Engineer: The target is a DUF503 domain-containing protein from Zooshikella, possibly just one domain of it: MHIRLIIFSLQLPGCRSLKEKRQRMAGFKDKFGRLSNVAVTESDYHNSHDLAEWNAVIISKDKQTIERITSQIESGLTSMDVVITEVKSEWI

The starting nanobody, numbered sequentially along its chain, is: QVQLVESGGGLVQAGGSLRLSCAASGSISSFLQTGWYRQAPGKQRELVAAIINTGRIYYADSVKGRFTLSRDNAKNTVYLQMNSLKPEDTAVYYCNVYYGRFYWGQGTQVTVSS

The two are predicted to dock like this:
Amino acid sequence: MHIRLIIFSLQLPGCRSLKEKRQRMAGFKDKFGRLSNVAVTESDYHNSHDLAEWNAVIISKDKQTIERITSQIESGLTSMDVVITEVKSEWI
Amino acid sequence: QVQLVESGGGLVQAGGSLRLSCAASGSISSFLQTGWYRQAPGKQRELVAAIINTGRIYYADSVKGRFTLSRDNAKNTVYLQMNSLKPEDTAVYYCNVYYGRFYWGQGTQVTVSS
Repeated sequence: MHIRLIIFSLQLPGCRSLKEKRQRMAGFKDKFGRLSNVAVTESDYHNSHDLAEWNAVIISKDKQTIERITSQIESGLTSMDVVITEVKSEWI
Repeated sequence: QVQLVESGGGLVQAGGSLRLSCAASGSISSFLQTGWYRQAPGKQRELVAAIINTGRIYYADSVKGRFTLSRDNAKNTVYLQMNSLKPEDTAVYYCNVYYGRFYWGQGTQVTVSS
């Protein structure tokens, strides 16, 4: 069984309010937080309108499955008009 | 492996223009994100402009209307056209891509004199 922790540092260019940030990021949590083998949570910058930090934890028997889900999360972030500024990851 | 080679930096007077180029070893249309960051002495590196895989382009507020990011997929090259340059634009400019991880160029110096 493999477990991966990923910390995404994000910027939302043109985002002018916390309300706008919450609307953009709500789709991310709804899409990826409902997967049975994925947990996501916002971990920093809660009071920033244009910065965010999100953690993802992914579990699977197969590392290739975890890598595929990671790629789906990355594509999902960019499709929500979010720029990835830093990624930290580790296998547990 | 992605390799990035920046060019086009230099010294220019305020109000002038420069065009930065970044040649990539891989197909730039397959990258999730391609962009330019800059770092002035004693300051943190900051996003200048980025194009994401949907084709949307984002600019820092400080450069909007003055800088234009573009890409040429046939040449695997990303450009940053910098117009109406100001002394506060003085920095090392880094090309970067995100493709499973971040890849960075070596940086090119831009110096804007008053």

Where do they meet?

Analyst: Along a target helix bearing Glu74, Ser75, Thr78 and Ser79, the following loop with Asp81, and a strand from Val83 to Val87. The target's Gln11, Pro13 and Arg16 lie alongside. All structures here are computed, and every verdict on binding is a prediction from the modelled interface.

Engineer: With that nanobody as the reference, what do Gln33Tyr in CDR1 and Arg56Gln in CDR2 do?

Analyst: The mutant is a poorer predicted binder. It cannot be placed reliably, so only the old contacts offer clues. Gln33 lies against target Val83 and Ile84 and hydrogen-bonds to the Ile84 backbone, while Arg56 forms a salt bridge with target Asp81. Losing either could matter.

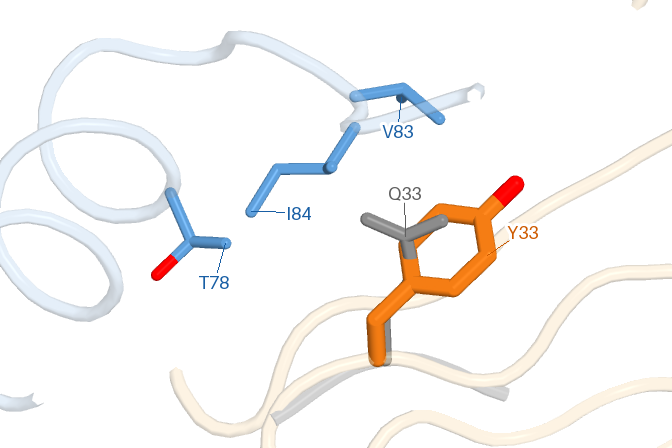
Gln33Tyr laid onto the reference pose near Thr78, Val83 and Ile84, with the old side chain gray, the new one orange and target residues blue. Each close-up shows one of several predicted models, with close polar atoms joined by dashes; the text follows the consensus of the predictions, so the two can differ.

Engineer: What about Tyr58Phe in CDR2 with Gly100His in CDR3?

Analyst: Computed binding goes up, and this becomes the reference. Phe58 stays against target Pro13 and Asp81 but gives up tyrosine's Asp81 hydrogen bond and Val83 contact. His100 only grazes target Ser71. These contacts don't explain the gain.

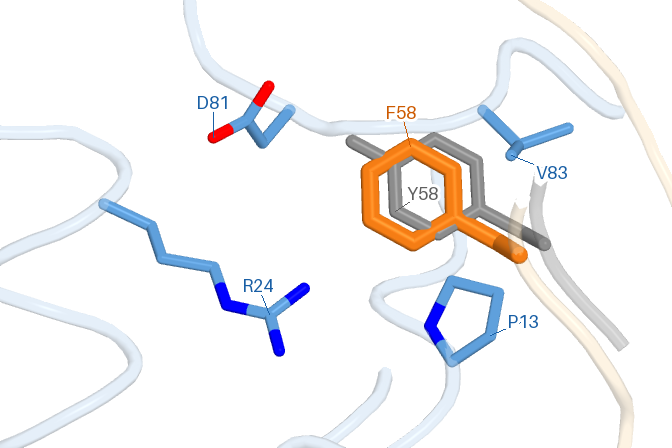
Tyr58Phe with target Pro13, Asp81 and Val83.

Engineer: And Thr54Lys with Phe102His?

Analyst: The modelled interface is about as good, so the reference stays. His102 keeps phenylalanine's contacts with target Thr85 and Glu86, and trades packing against Ile84 for a hydrogen bond to its backbone. Lys54 finds no lasting partner, and the binder's Asn53 loses its hydrogen bond to target Thr78. Gains and losses may cancel.

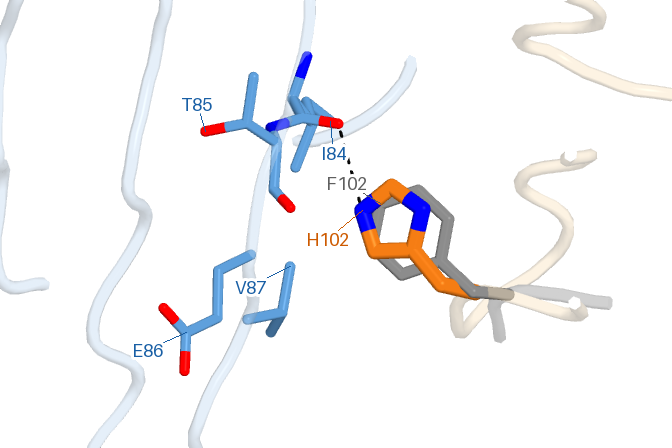
Phe102His beside the target strand from Ile84 to Val87.

Engineer: Suppose we take Ser30Gly and the reversion His100Gly.

Analyst: Computed binding hardly moves, and neither is kept. Binder position 30 makes no regular contact, and position 100 merely brushes the helix either way. That suggests Phe58 supplied the earlier gain.

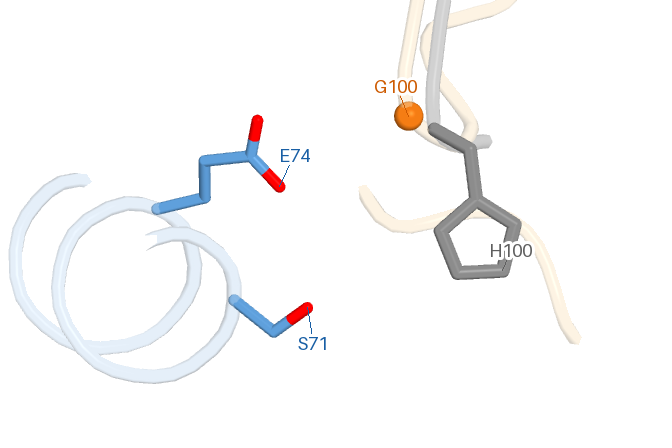
His100Gly near target Ser71 and Glu74.

Engineer: How about Ser30Gly, Leu32Lys, Asn53Ser and Phe58Tyr?

Analyst: The modelled interface deteriorates. Leu32 rests against target Glu74 and Ser75, whereas Lys32 meets Thr78 and forms no salt bridge with Glu74. The shorter Ser53 loses the Thr78 hydrogen bond, and the ring at 58 shifts from Pro13 and Asp81 to Gln11 and Val83. Any of these could contribute.

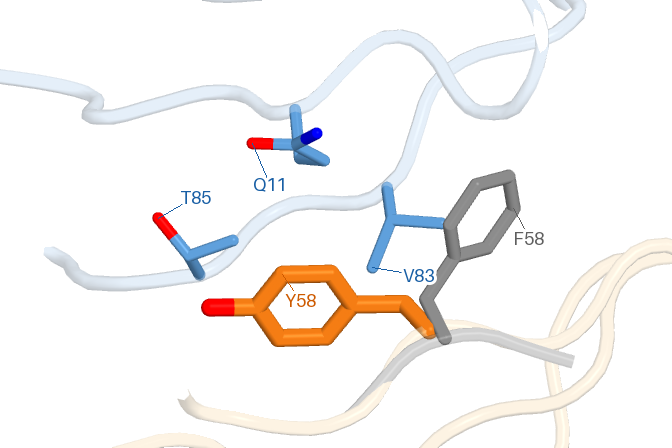
Phe58Tyr near target Gln11, Val83 and Thr85, with the old binder laid onto the new pose.

Engineer: What happens with Leu32Asp and Ile52Asn?

Analyst: This is a better predicted binder and takes over as the reference. Ile52 only leans on target Thr78; Asn52 keeps that contact and hydrogen-bonds to the backbone of Thr78 and Met80. An amide suits the end of a helix, where backbone groups lack partners. The binder's Asn53 also gains hydrogen bonds to target Ser75. Asp32 touches Thr78 but sits near the like-charged Glu74, so its own contribution is unclear.

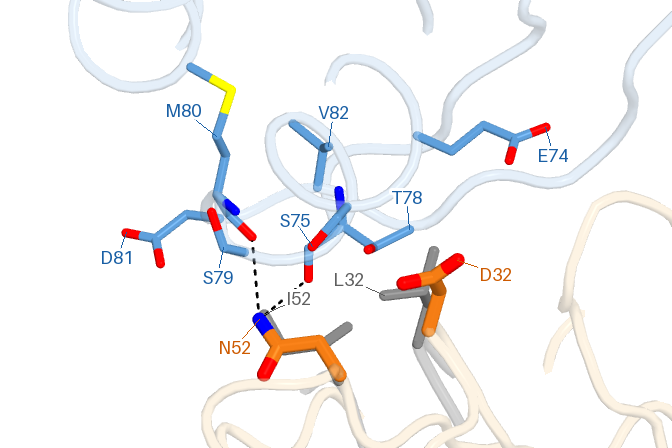
Leu32Asp and Ile52Asn with target Glu74, Ser75, Thr78 and Met80.

Engineer: And Ile28Thr, Ser29Thr, Ile57Thr and Tyr99Gln together?

Analyst: The modelled interface improves, and all four carry forward. None holds a contact with the target before or after. Elsewhere, the binder's His100 settles against target Ser71 and Asn53 loses a hydrogen bond to Ser75. The contacts leave this gain unexplained.

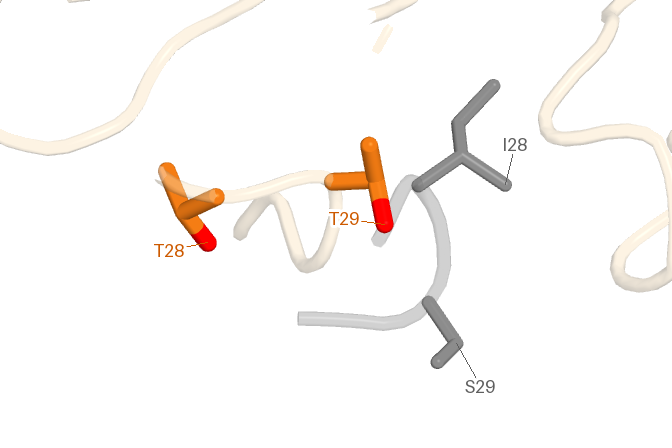
Ile28Thr and Ser29Thr, with the old binder laid onto the new pose and no target residue close enough to draw.

Engineer: What of Gln33Leu with Tyr98His in CDR3?

Analyst: Computed binding falls sharply, and no dependable pose emerges. Leucine cannot replace Gln33's hydrogen bond to the target's Ile84 backbone. Tyr98 spans helix and strand, hydrogen-bonding to target Glu74 and resting on Ile84 and Val87; the smaller, more polar histidine may fill that space poorly.

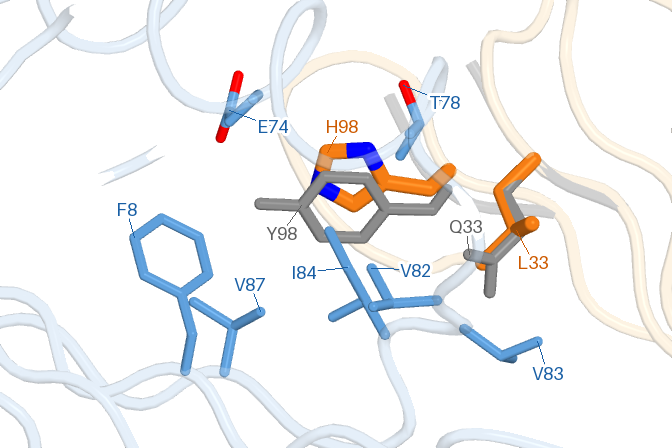
Tyr98His and Gln33Leu laid onto the reference pose, near target Glu74, Val83, Ile84 and Val87.

Engineer: Then Gln33Tyr with Asn52His?

Analyst: That is a much poorer predicted binder, again with an uncertain placement. Both reference amides hydrogen-bond to target backbone, Gln33 at Ile84 and Asn52 at Thr78. Bulkier rings probably cannot reproduce that close fit.

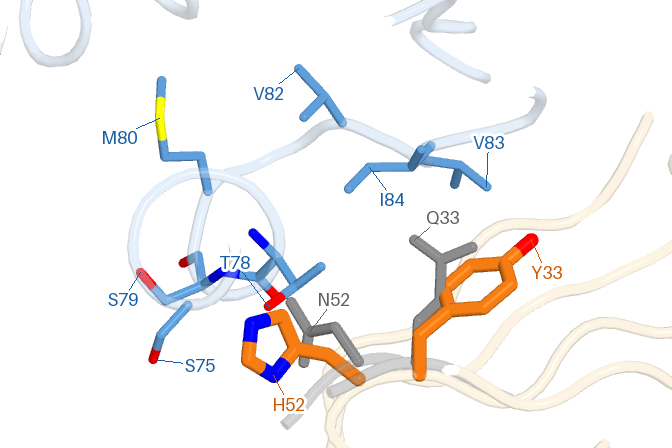
Gln33Tyr and Asn52His laid onto the reference pose, near target Thr78, Met80, Val83 and Ile84.

Engineer: What if we revert with Asn52Ile and His100Gly?

Analyst: Computed binding goes down. Ile52 still touches target Thr78, but its side chain cannot hydrogen-bond to the backbone. His100, which in this reference contacts target Ser71 and hydrogen-bonds to Glu74, gives way to a glycine that scarcely reaches the helix. Both losses may count.

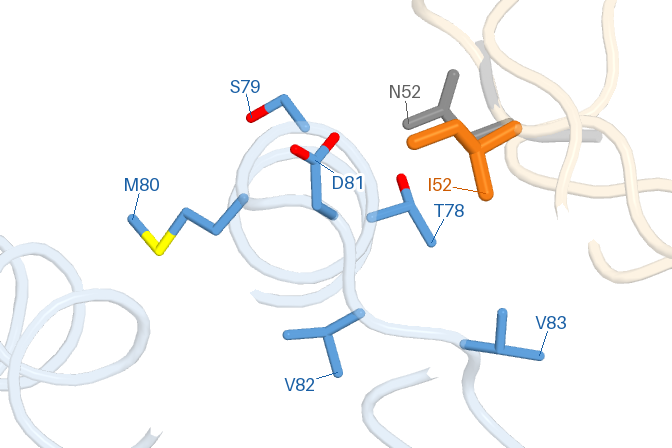
Asn52Ile beside the target segment from Thr78 to Val83.

Engineer: How do Thr34Ser and Asn53Ala fare?

Analyst: The modelled interface improves, making this the reference. Asn53's hydrogen bonds to target Ser75 and Thr78 and its Ser79 contact give way to a backbone-to-backbone hydrogen bond between Ala53 and Thr78. A small side chain may let CDR2 sit closer. Position 34 stays off the target, though an indirect effect is possible.

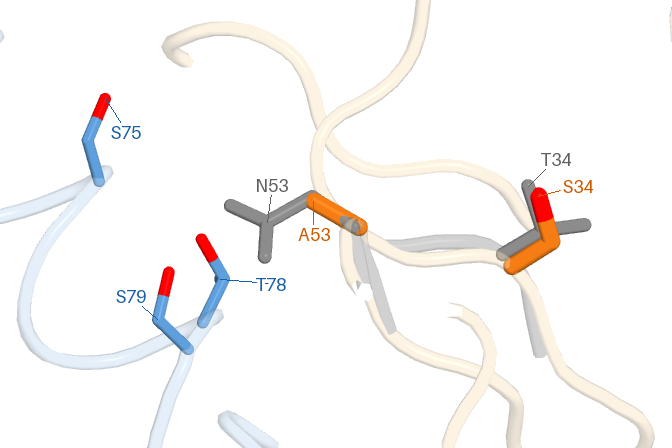
Asn53Ala and Thr34Ser with target Ser75, Thr78 and Ser79.

Engineer: And Asp32Ala with Asn52Asp?

Analyst: Computed binding drops steeply. Both new residues only skim target Thr78. Aspartate has asparagine's shape but cannot donate hydrogen bonds to backbone carbonyls, which plausibly explains why the links to Thr78 and Met80 vanish. The binder's Ala53 loses its backbone bond too. Removing the charge near target Glu74 does not compensate.

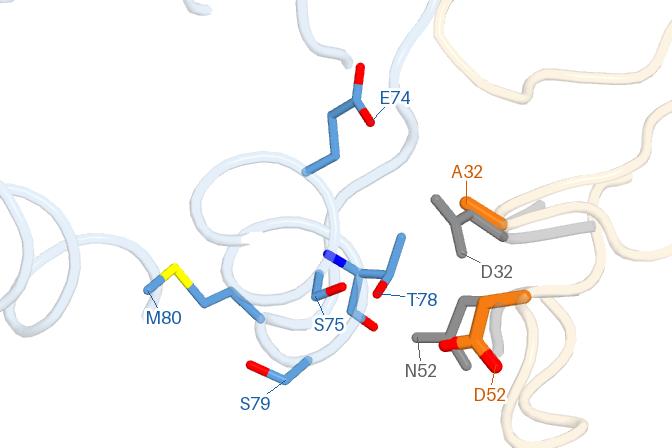
Asn52Asp and Asp32Ala with target Glu74, Thr78 and Met80.

Engineer: What about Asp32Ser with Phe58Tyr?

Analyst: The mutant is a far poorer predicted binder. Ser32 keeps the target Thr78 contact without the like-charge pairing. Tyr58 stays on target Pro13 and Val83, leaves Asp81 and hydrogen-bonds to Gln11. Such modest changes don't account for so large a drop.

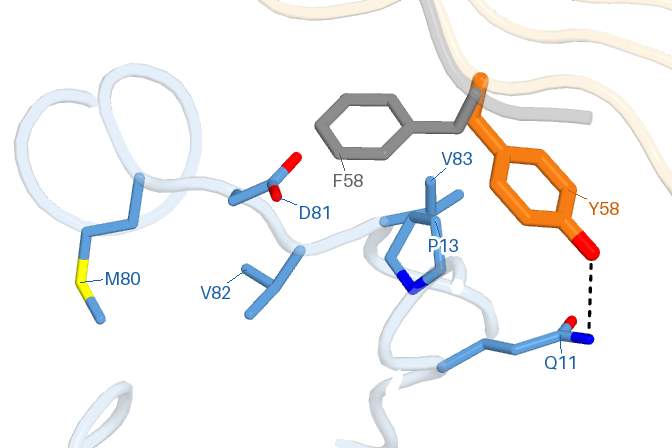
Phe58Tyr among target Gln11, Pro13, Asp81 and Val83.

Engineer: And Phe58Tyr paired with Tyr59Arg?

Analyst: The modelled interface deteriorates. The ring at 58 keeps its partners, and position 59 grazes target Pro13 either way. However, the binder's Asn52 loses its Thr78 packing and Met80 hydrogen bond, and Ala53 its bond to Thr78. The substitutions may nudge CDR2 out of position.

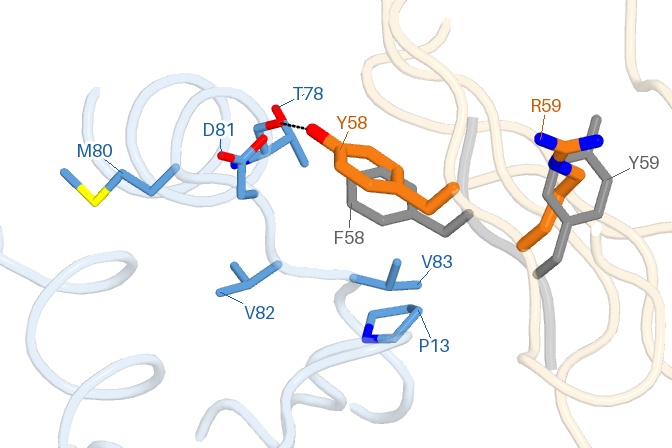
Phe58Tyr and Tyr59Arg with target Pro13, Thr78, Asp81 and Val83.

Engineer: What do Tyr59Pro and Tyr98Asp do?

Analyst: Computed binding goes down a long way. Asp98 retains none of tyrosine's contacts with target Glu74, Ile84 and Val87; a short, negative side chain is ill suited to a greasy patch beside a glutamate. Pro59 may also distort its strand, and the binder's Asn52 lets go of target Thr78.

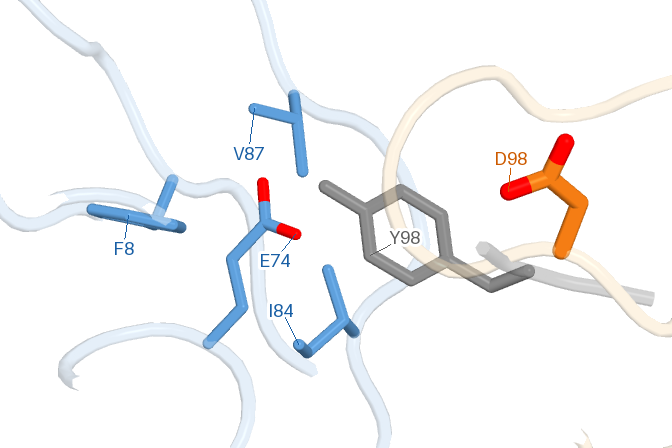
Tyr98Asp with target Phe8, Glu74, Ile84 and Val87.

Engineer: Consider Gln33Phe, Asn52Arg, Thr54Tyr and Arg56Asn.

Analyst: The modelled interface deteriorates badly, with no trustworthy pose. These replace the side chains that bond to the target backbone at Ile84, Thr78 and Met80, touch Ser79 and pair with Asp81. Three are much larger, so crowding may add to the loss.

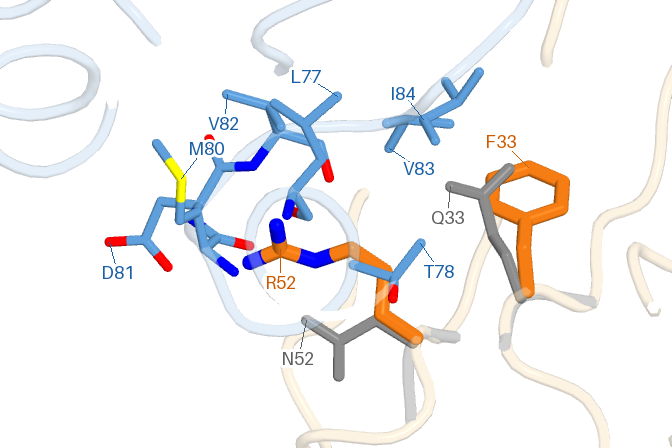
Asn52Arg and Gln33Phe laid onto the reference pose, near target Thr78, Met80, Val83 and Ile84.

Engineer: And Gln33Lys, Ala50Asn, Tyr59Phe and Tyr98Trp?

Analyst: This too is a much poorer predicted binder whose position is unresolved. Gln33 and Ala50 both rest on target Val83, where a charge or a larger polar group may fit badly. Tryptophan could be too big for Tyr98's space, but the effects cannot be separated.

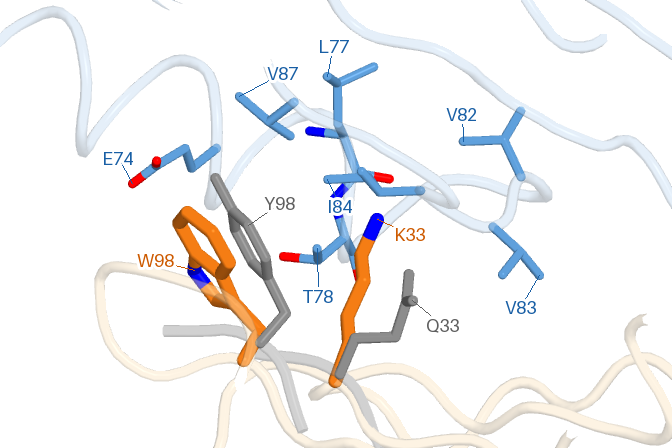
Tyr98Trp and Gln33Lys laid onto the reference pose, near target Glu74, Val83, Ile84 and Val87.

Engineer: How about Ala53Asn, Thr54Ser, Phe58Tyr and His100Gly?

Analyst: Computed binding falls markedly. Asn53 adds contacts with target Thr78 and Ser54 still touches Ser79, but Tyr58 leaves Asp81 and Gly100 lacks the Glu74 hydrogen bond. In the binder's framework, Leu47 loses target Gln11 and Val83, and Asp61 its salt bridge to Arg16. That flank appears to lift away.

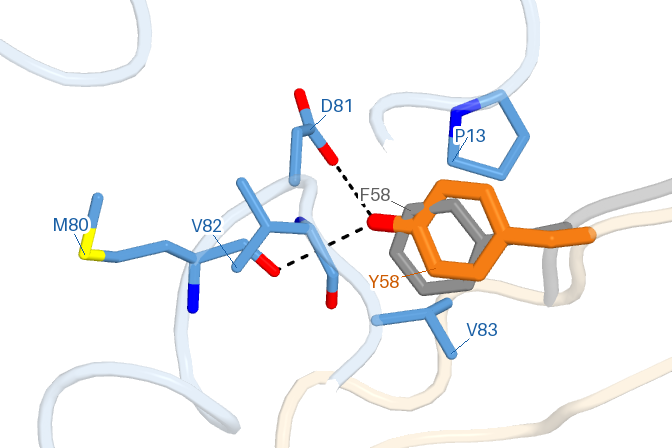
Phe58Tyr with target Pro13, Asp81 and Val83.

Engineer: What about Ala53Thr with Tyr98Phe?

Analyst: The modelled interface holds about level, and the reference stays. Phe98 loses the hydrogen bond to target Glu74 but still lies against Glu74, Ile84 and Val87, suggesting that the ring matters more than the hydroxyl. Thr53 loses the backbone bond to target Thr78, while the binder's Asp32 no longer sits close to Glu74, which may offset that.

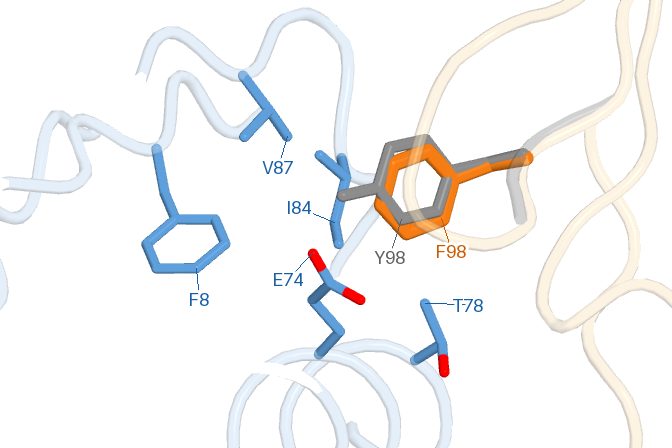
Tyr98Phe with target Phe8, Glu74, Ile84 and Val87.

Engineer: Which design comes out best overall?

Analyst: The reference that gained Thr34Ser and Asn53Ala. It also carries Ile28Thr, Ser29Thr, Leu32Asp, Ile52Asn, Ile57Thr, Tyr58Phe, Tyr99Gln and Gly100His. It is a far better predicted binder than the start, with a confidently modelled interface: QVQLVESGGGLVQAGGSLRLSCAASGSTTSFDQSGWYRQAPGKQRELVAAINATGRTFYADSVKGRFTLSRDNAKNTVYLQMNSLKPEDTAVYYCNVYQHRFYWGQGTQVTVSS

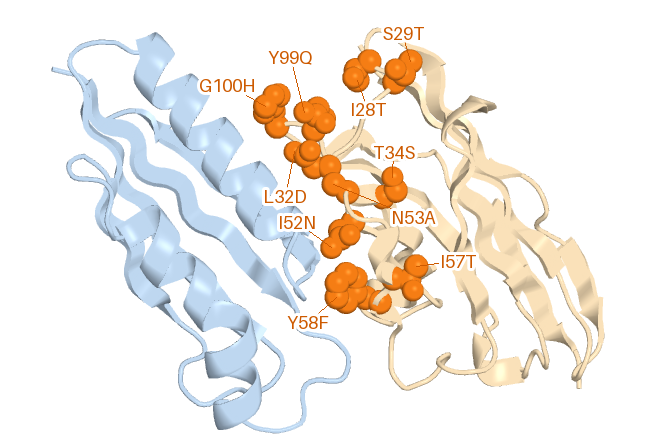
The final complex, with the target pale blue, the binder pale orange and side chains that differ from the start as orange spheres.

Engineer: So what does this target want from a binder?

Analyst: The predictions favor amides that reach its exposed backbone: Gln33 for target Ile84, and Asn52 for Thr78 and Met80. They favor six-membered aromatic rings on its hydrophobic patches: Phe58 over target Pro13 and Val83, and tyrosine or phenylalanine at binder position 98 over Ile84 and Val87. Around these, the best design has small residues at 50 and 53, His100 bonding to target Glu74, Phe102 along the strand, and salt bridges from Arg56 to target Asp81 and from Asp61 to target Arg16.

They disfavor replacing Gln33, putting bulk or charge at 52, restoring Tyr58, or using histidine, aspartate or tryptophan at 98. Asp32 is also worth keeping despite its like-charged neighbor, since both mutants replacing it have much lower computed binding. Every mutant combines substitutions, so these preferences are inferences from recurring patterns.